Designing a minibinder against a Flavobacterium four-helix bundle protein

A cysteine lies at the heart of this binding site, on a helix that offers both hydrophobic side chains and a run of lysines. The target is a four-helix bundle protein from Flavobacterium, and the binder is a helical miniprotein of 88 residues.

Target sequence: MDENNSRITSKIVDNGTTDKPLNTKWDKCLIDYNNYTKEYIKHYKKSIEGNSNSLSKYPYMKAKSEALCAQLFDAQEKNFLTKKQIKMICKIQIKIANTCLT

Starting binder: DKEEFKALEESEDEDEEELDEVIEELLEQFQDAIIAFKGGSNGENGLAKDERKSAKKLMARFFDFLKKQVSNKELREEIEELKKAFLA

Structure prediction before any mutation:
């Protein structure tokens, strides 16, 4: 049982101003993007090695990953994302590129 | 390779690096990926072909995304040149 991210800090919102309206939403979107991307990469690599179960699974994971990526890009066109969120997008995208190019 | 993203959003009290610096470092990694992409294996394998096509479209959007995040003009031009090299 590991605490992923020991403290997700969906913590207390201040009593005075509750102005983080969209960042929690985008954190969840990013977590999903990361998770589907990891599953896509895993099953894609196994598919290339001949695993038929993975061959049937990775297109779904890819489609979910791509949809979340598009939502994240659209959100940032409106400047909704934080610097940490942007860094995370970059790291995930590099993993995809490295997988697809090798 | 089971490096999982560990500190997904662990700390919010400081940001260790400017975003431009992080992006610049990542562009070096993309340069390597672009060389591999263009050097090679355009395989006839339908799986790999489909994935490369998808990656190309996603990377084009990603380069545009990166340009909007960067405040340094020289870095923006570098991103644009990398985009052109990748798509050419």
């Amino acid at each position: 049982m590991d605490e992923n991210n020991s403290r997700i800090t969906s913590k207390i919102v201040d009593n005075g101003t509750t102005d983080k309206p969209l960042n929690t939403k985008w954190d969840k979107c990013l977590i999903d993007y990361n998770n589907y991307t990891k599953e896509y990469i895993k099953h894609y690599k196994k598919s290339i090695e001949g695993n038929s179960n993975s061959l049937s699974k990775y297109p779904y994971m890819k489609a979910k990953s791509e949809a979340l990526c598009a939502q994240l890009f659209d959100a940032q066109e409106k400047n909704f994302l934080t610097k940490k969120q942007i860094k995370m997008i970059c790291k995930i995208q590099i993993k995809i590129a490295n997988t697809c190019l090798t | 390779d089971k490096e999982e993203f560990k500190a997904l959003e662990e700390s919010e009290d400081e940001d260790e690096e400017e975003l431009d610096e992080v992006i610049e470092e990542l562009l070096e990694q993309f340069q390597d990926a672009i060389i591999a992409f263009k050097g090679g294996s355009n395989g006839e394998n339908g799986l790999a072909k489909d994935e490369r096509k998808s990656a190309k479209k996603l990377m084009a959007r990603f380069f545009d995304f990166l340009k909007k995040q960067v405040s340094n003009k020289e870095l923006r031009e570098e991103i644009e040149e990398l985009k052109k090299a990748f798509l050419a």

All structures and binding outcomes described here are computed predictions, not measurements.

The cysteine is target C90. At the start, binder helix 2 follows the target helix that carries it, from K83 to L101. Binder helix 3 stretches from a cluster of target tyrosines, Y40, Y44 and Y58, to target F73, while helix 1 rests against target I31, N34 and M88. Each round mutates the running best and is compared with it, and mutations carry forward only when the prediction improves.

Round 1. E12P changes a binder loop glutamate that grazes target K84, and D50N changes a helix 3 aspartate with no lasting target contact. Predicted affinity holds level. P12 makes no consistent contact, N50 just reaches target K62, and binder E18 gains a salt bridge to target K87. Both mutated positions seem too peripheral to matter much.

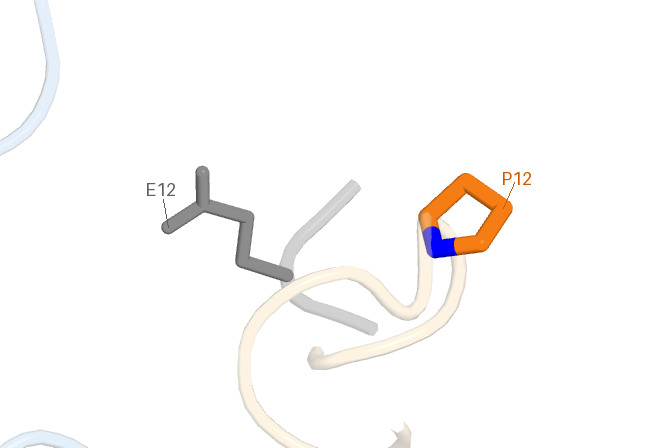
E12P, with the old side chain in gray overlaid on the new pose in orange; target residues, blue in close-ups, are too distant to appear here. Only one of the repeated predictions is pictured each time, with dashes for its possible hydrogen bonds; the text counts only contacts that most of the models share.

Round 2. E16R reverses the charge of a helix 2 residue that has no regular partner on the target. The modelled interface is about as good as before. R16 brushes target K83, and binder R61 loses its salt bridge to target D74. So faint a contact may explain why a positive charge near lysine is tolerated.

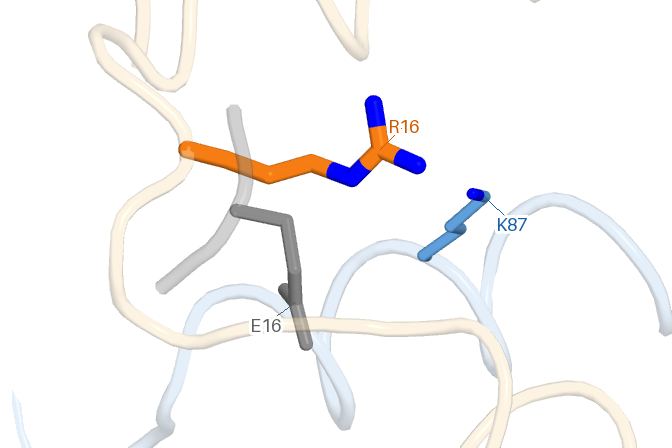
E16R near target K87, with the old binder overlaid on the new pose.

Round 3. E12H, beside target K84, comes with E51K in helix 3. Binder E51 hydrogen-bonds to target Y40, forms a salt bridge with K62 and lies against Y44 and Y58. Predicted affinity hardly moves. H12 has no stable contact, K51 keeps only target Y44, and contacts with target I94 and L55 lapse elsewhere. The contacts do not explain why these losses cost so little.

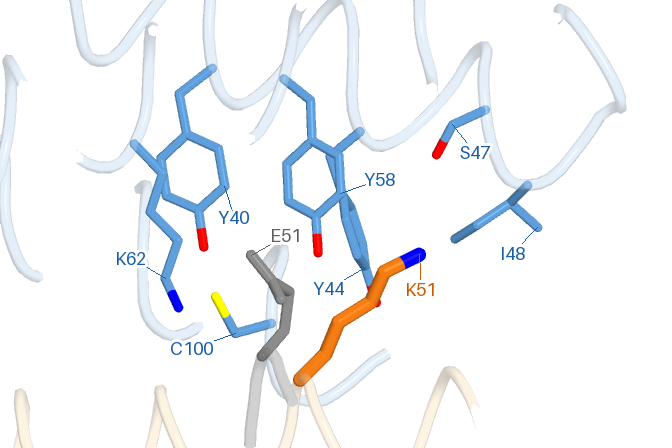
E51K among target Y40, Y44, Y58 and K62.

Round 4. L8K replaces a helix 1 leucine touching target I31 and M88, while F62L replaces a helix 3 ring touching target F73, C90 and Q93. There is no clear change in predicted affinity. The pose shifts, K8 disengages, and binder R61 leaves target F73 and D74. L62 retains target C90 and Q93, and binder L66 joins it at the cysteine, perhaps offsetting the losses.

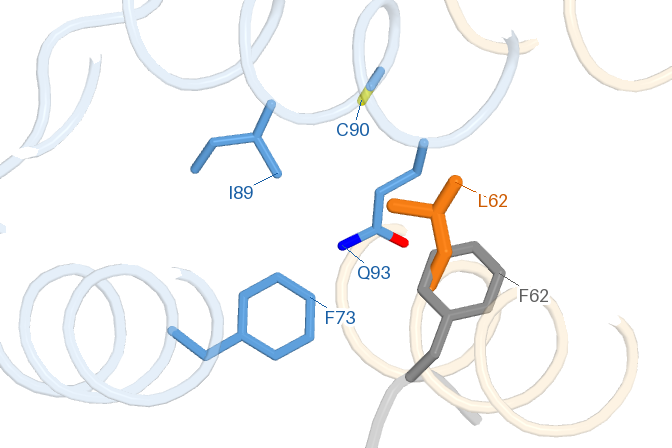
F62L beside target F73, I89, C90 and Q93.

Round 5. E16M alters the unengaged helix 2 glutamate, and L47T alters a helix 3 leucine nestled among target Y44, S47, L55 and Y58. The modelled interface comes out about even. M16 skims target K83, T47 keeps only target Y58, and binder R61 loses its salt bridge. The full bulk of leucine appears dispensable at position 47.

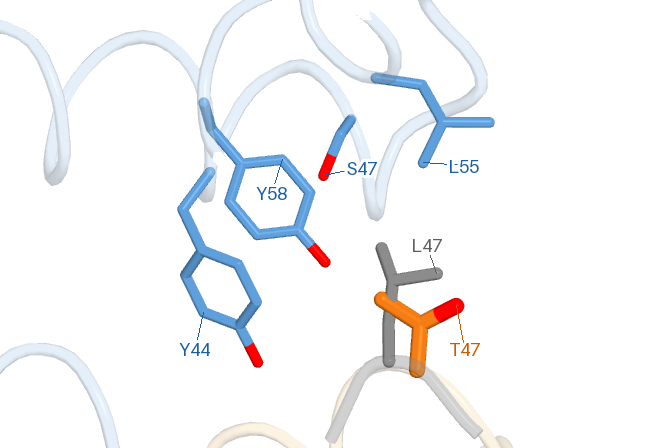
L47T with target Y44, S47, L55 and Y58.

Round 6. L19F and A33N both fall in helix 2, where L19 rests on target K83 and I86 and A33 scarcely reaches target N98 and L101. Predicted affinity rises, and this becomes the running best. F19 adds target K87 to the leucine's contacts, and N33 hydrogen-bonds to target N98, although binder L26 leaves target C90 and binder R61 loses its salt bridge. A ring can cover the hydrocarbon stems of lysines, and amides pair well, so either mutation or both could be responsible.

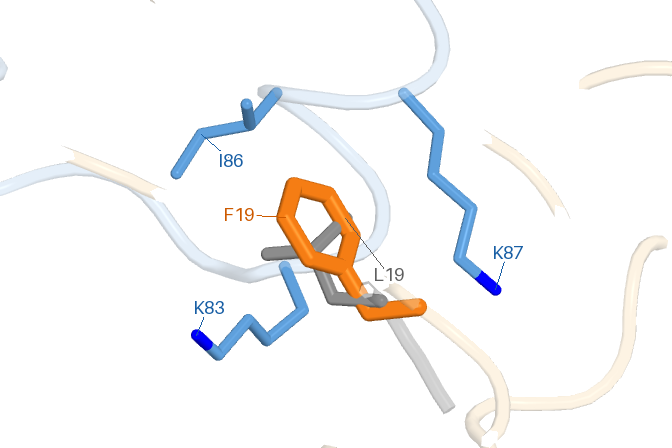
L19F against target K83, I86 and K87.

Round 7. F37Y adds a hydroxyl to a helix 2 ring that leans on target L101. Predicted affinity stays about the same. Y37 touches the same leucine, which suggests that the ring makes the contact and the hydroxyl adds little.

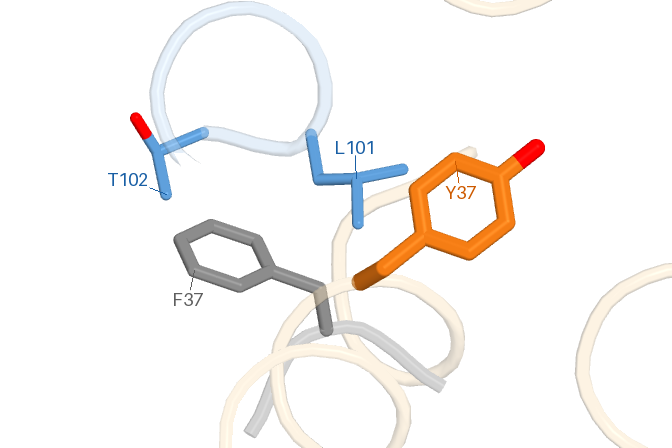
F37Y next to target L101 and T102.

Round 8. E16Q neutralizes the binder glutamate, which now lightly touches target K83. The modelled interface improves, and Q16 joins the running best. The glutamine settles against K83, while binder L8 loses target M88. Removing negative charge is probably not the whole story, since arginine and methionine bring no gain in earlier backgrounds. A medium-sized amide may simply fit better here.

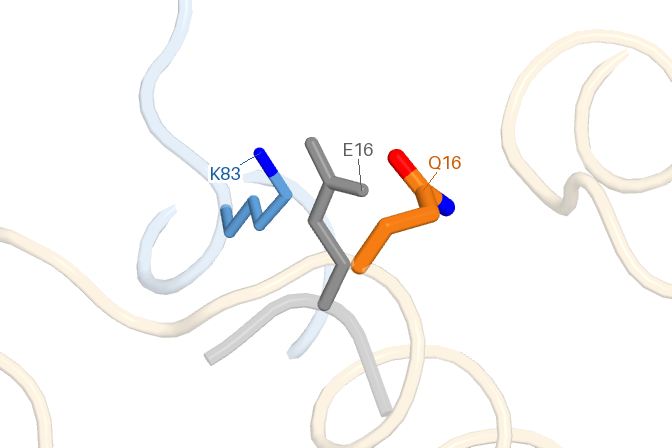
E16Q beside target K83.

Round 9. E9D shortens a helix 1 glutamate linked to target K84 by a backbone hydrogen bond. Little happens to predicted affinity. D9 loses the bond and makes only glancing contact with the lysine, so that bond seems to contribute little.

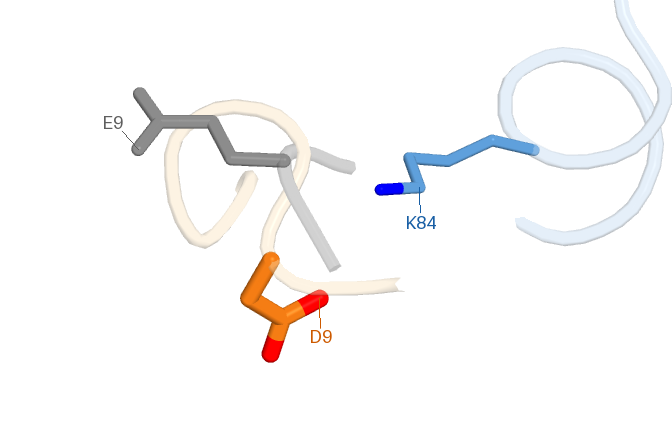
E9D near target K84.

Round 10. L26M exchanges a helix 2 leucine that, in the running best, lies on target C90 and K91. The modelled interface neither improves nor deteriorates appreciably. M26 keeps both partners; binder R52 gains target L101, and binder I23 loses target C90. Methionine, similar in size and also hydrophobic, looks like an even trade.

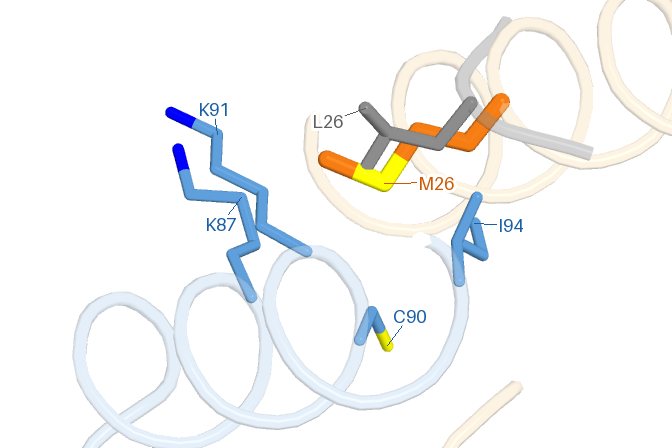
L26M among target K87, C90, K91 and I94.

Round 11. Q16W puts an indole in place of the glutamine lying against target K83. Predicted affinity falls, and Q16 stays. W16 still contacts that lysine, so no lost partner explains the drop. Tryptophan may be too bulky or too hydrophobic for this polar spot.

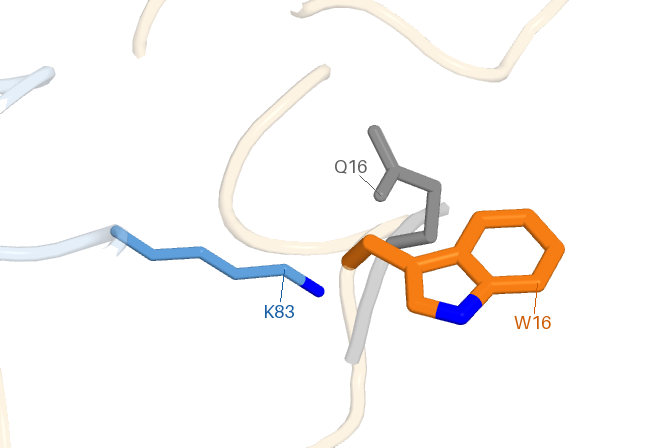
Q16W beside target K83.

Round 12. L58G removes a helix 3 side chain that currently touches target E66. Predicted affinity is essentially unchanged. G58 has only a faint contact with target Q93. The leucine apparently adds little, although glycine generally makes a helix less stable.

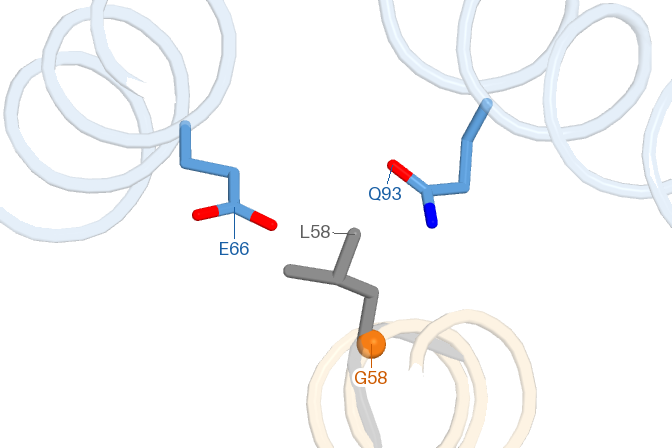
L58G with target E66 and Q93.

Round 13. E4L and F5W change neighbours in helix 1. E4 forms a salt bridge with target K95, and F5 sits among target L30, I31, N34 and M88. The modelled interface remains comparable. W5 keeps all those partners but M88, which binder L4 and L8 now cover. The new hydrophobic contact may balance the missing salt bridge.

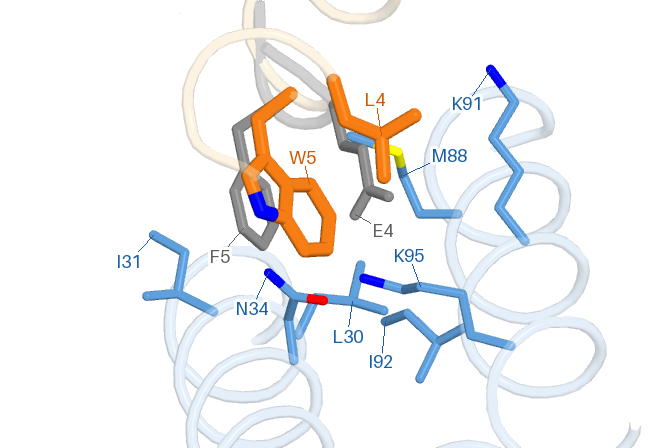
F5W and E4L near target L30, I31, N34, M88 and K95.

Round 14. F19D replaces the ring lying across target K83, I86 and K87, and L26I replaces the leucine on target C90 and K91. The modelled interface deteriorates, and neither mutation is kept. D19 retains target K83 and forms a salt bridge with K87 but gives up I86, while I26 trades target K91 for I94. Binder F37 gains target A97, N98 and T102, but binder I23 leaves the cysteine and N33 loses its hydrogen bond. Lost hydrophobic cover at position 19 is a plausible cause, though the effect of L26I cannot be separated out.

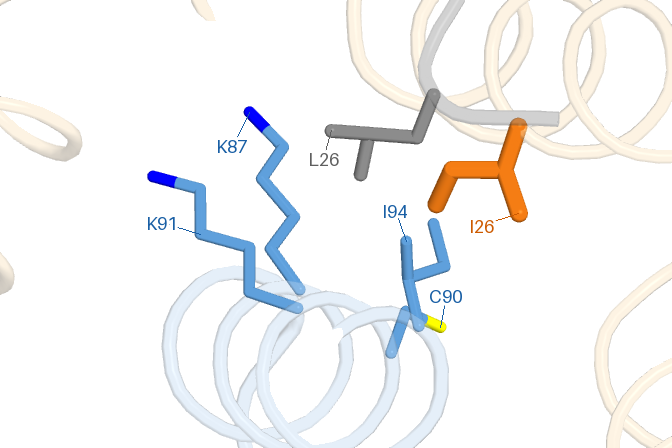
L26I among target K87, C90, K91 and I94.

Round 15. F5I changes the ring touching target L30, I31, N34 and M88, and E51A trims the glutamate that engages the target tyrosine cluster and K62. Predicted affinity holds steady. I5 loses regular contact, and A51 touches target Y44 and C100. Neighbours may compensate: binder D50 takes over the salt bridge to target K62, and binder R52 reaches target L101.

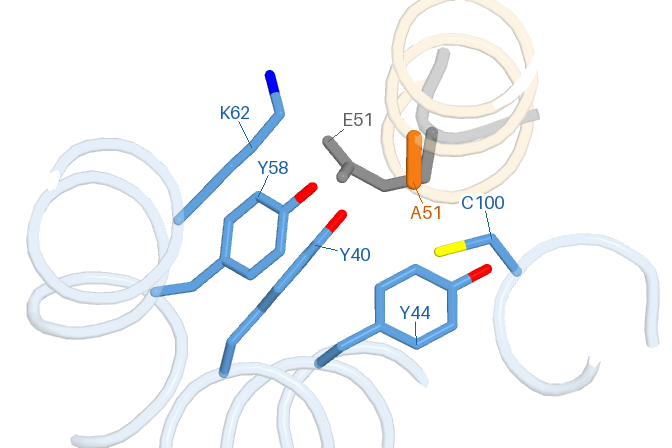
E51A with target Y40, Y44, Y58, K62 and C100.

Round 16. E14L changes a binder loop glutamate that only brushes target K83. Predicted affinity rises, and L14 is carried forward. The leucine lies against target K83 and K84. Binder A7 and E12 gain backbone hydrogen bonds to target K84, and binder L8 meets target Q85, while binder F19 loses target K87. This lone mutation suggests that covering the lysine stems, and perhaps settling the loop, is worth more than a loosely placed opposite charge.

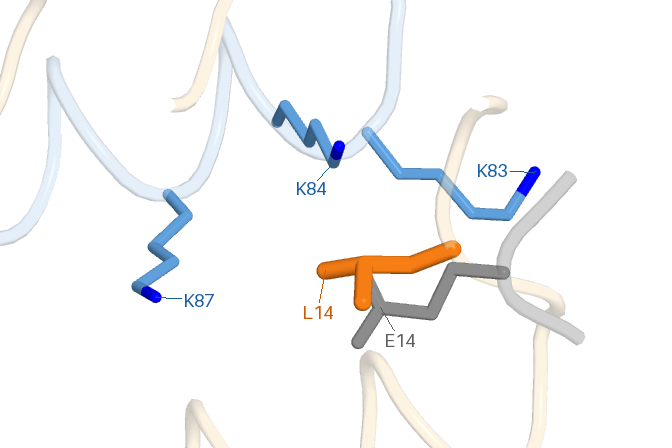
E14L beside target K83, K84 and K87.

Round 17. L47I and F62L both alter helix 3. L47 touches target S47, I48, L55 and Y58, and F62 touches target F73, C90 and Q93. The modelled interface improves, and both enter the running best. I47 exchanges target S47 for Y44, and L62 releases target F73. Binder A55 gains target L101 and binder L66 gains target C90, while binder M59 loses target Q93. As in round 4, the smaller residue at 62 may let L66 approach the cysteine, but that round brings no net gain, and neither mutation is tested alone.

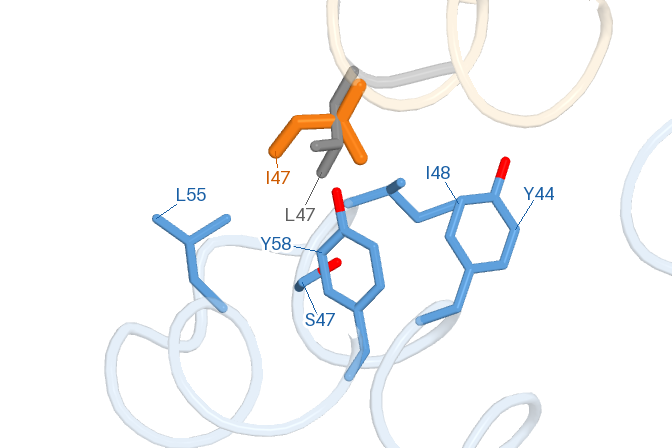
L47I among target Y44, S47, I48, L55 and Y58.

Round 18. F37Y returns in the current background, where the binder ring rests on target T102. Predicted affinity shows no real change. Y37 touches target L101 as well, and binder E10 gains a salt bridge to target K84. As in round 7, the two rings appear interchangeable.

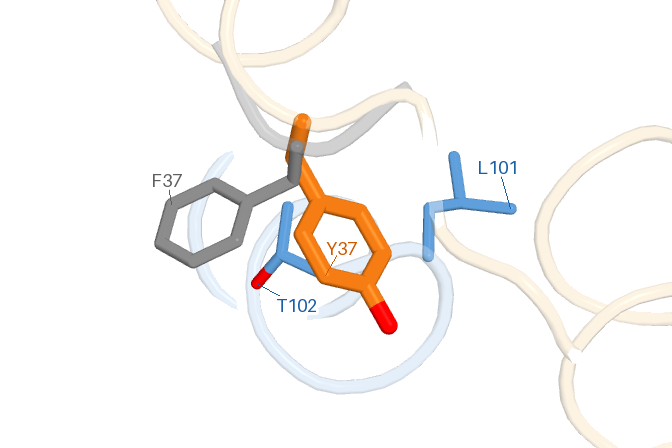
F37Y alongside target L101 and T102.

Round 19. A36K lengthens and charges a helix 2 residue that stands clear of the target. The modelled interface is much the same. K36 finds no lasting partner either, probably because this position lies outside the binding surface.

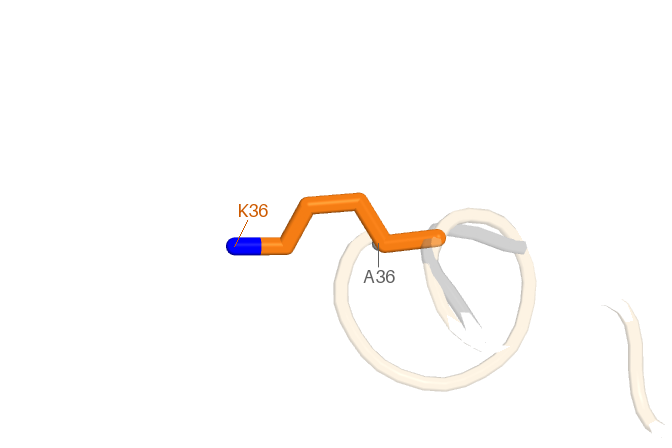
A36K, with no target residue near enough to be shown.

The best design overall comes from round 17 and carries E14L, E16Q, L19F, A33N, L47I and F62L. Its predicted binding is far better than that of the starting design, and its interface is modelled with confidence.

Final binder: DKEEFKALEESEDLDQEEFDEVIEELLEQFQDNIIAFKGGSNGENGIAKDERKSAKKLMARLFDFLKKQVSNKELREEIEELKKAFLA

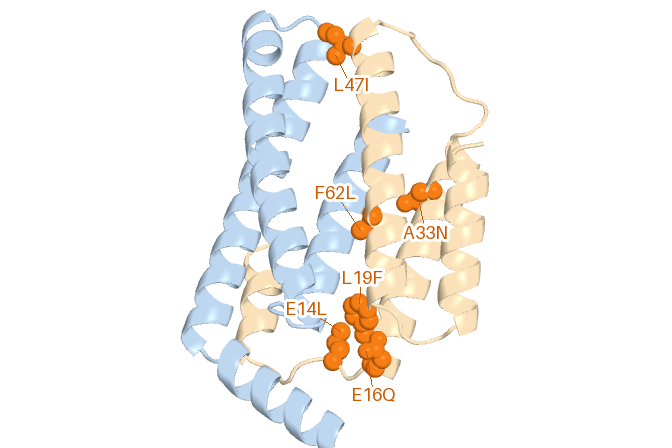
The final complex, with the target in pale blue, the binder in pale orange and the side chains that differ from the start as orange spheres.

What does this target want from a binder? Around target K83, K84 and I86, the predictions favor uncharged side chains that lie along the hydrocarbon surface: leucine at binder position 14, glutamine at 16 and phenylalanine at 19. The first two are supported by single mutations. F19 arrives together with N33, whose hydrogen bond to target N98 is absent from the final model.

Around target C90, the favored design has aliphatic residues at binder positions 23, 26, 62 and 66. Binder I47 fits against target Y44, I48, L55 and Y58, binder F30 covers target I94, A97 and L101, and binder F65 covers target F73 and I86, although these last two positions are untested. Binder E51 supplies polar bonds to target Y40 and K62, yet designs lacking it fare about as well, as do those with smaller residues at 5 or 58.

The predictions argue against tryptophan at 16 and against aspartate at 19 combined with isoleucine at 26. Designs that gain a salt bridge show no predicted advantage, so the better prospect is a close fit over the target's lysine stems and around its cysteine.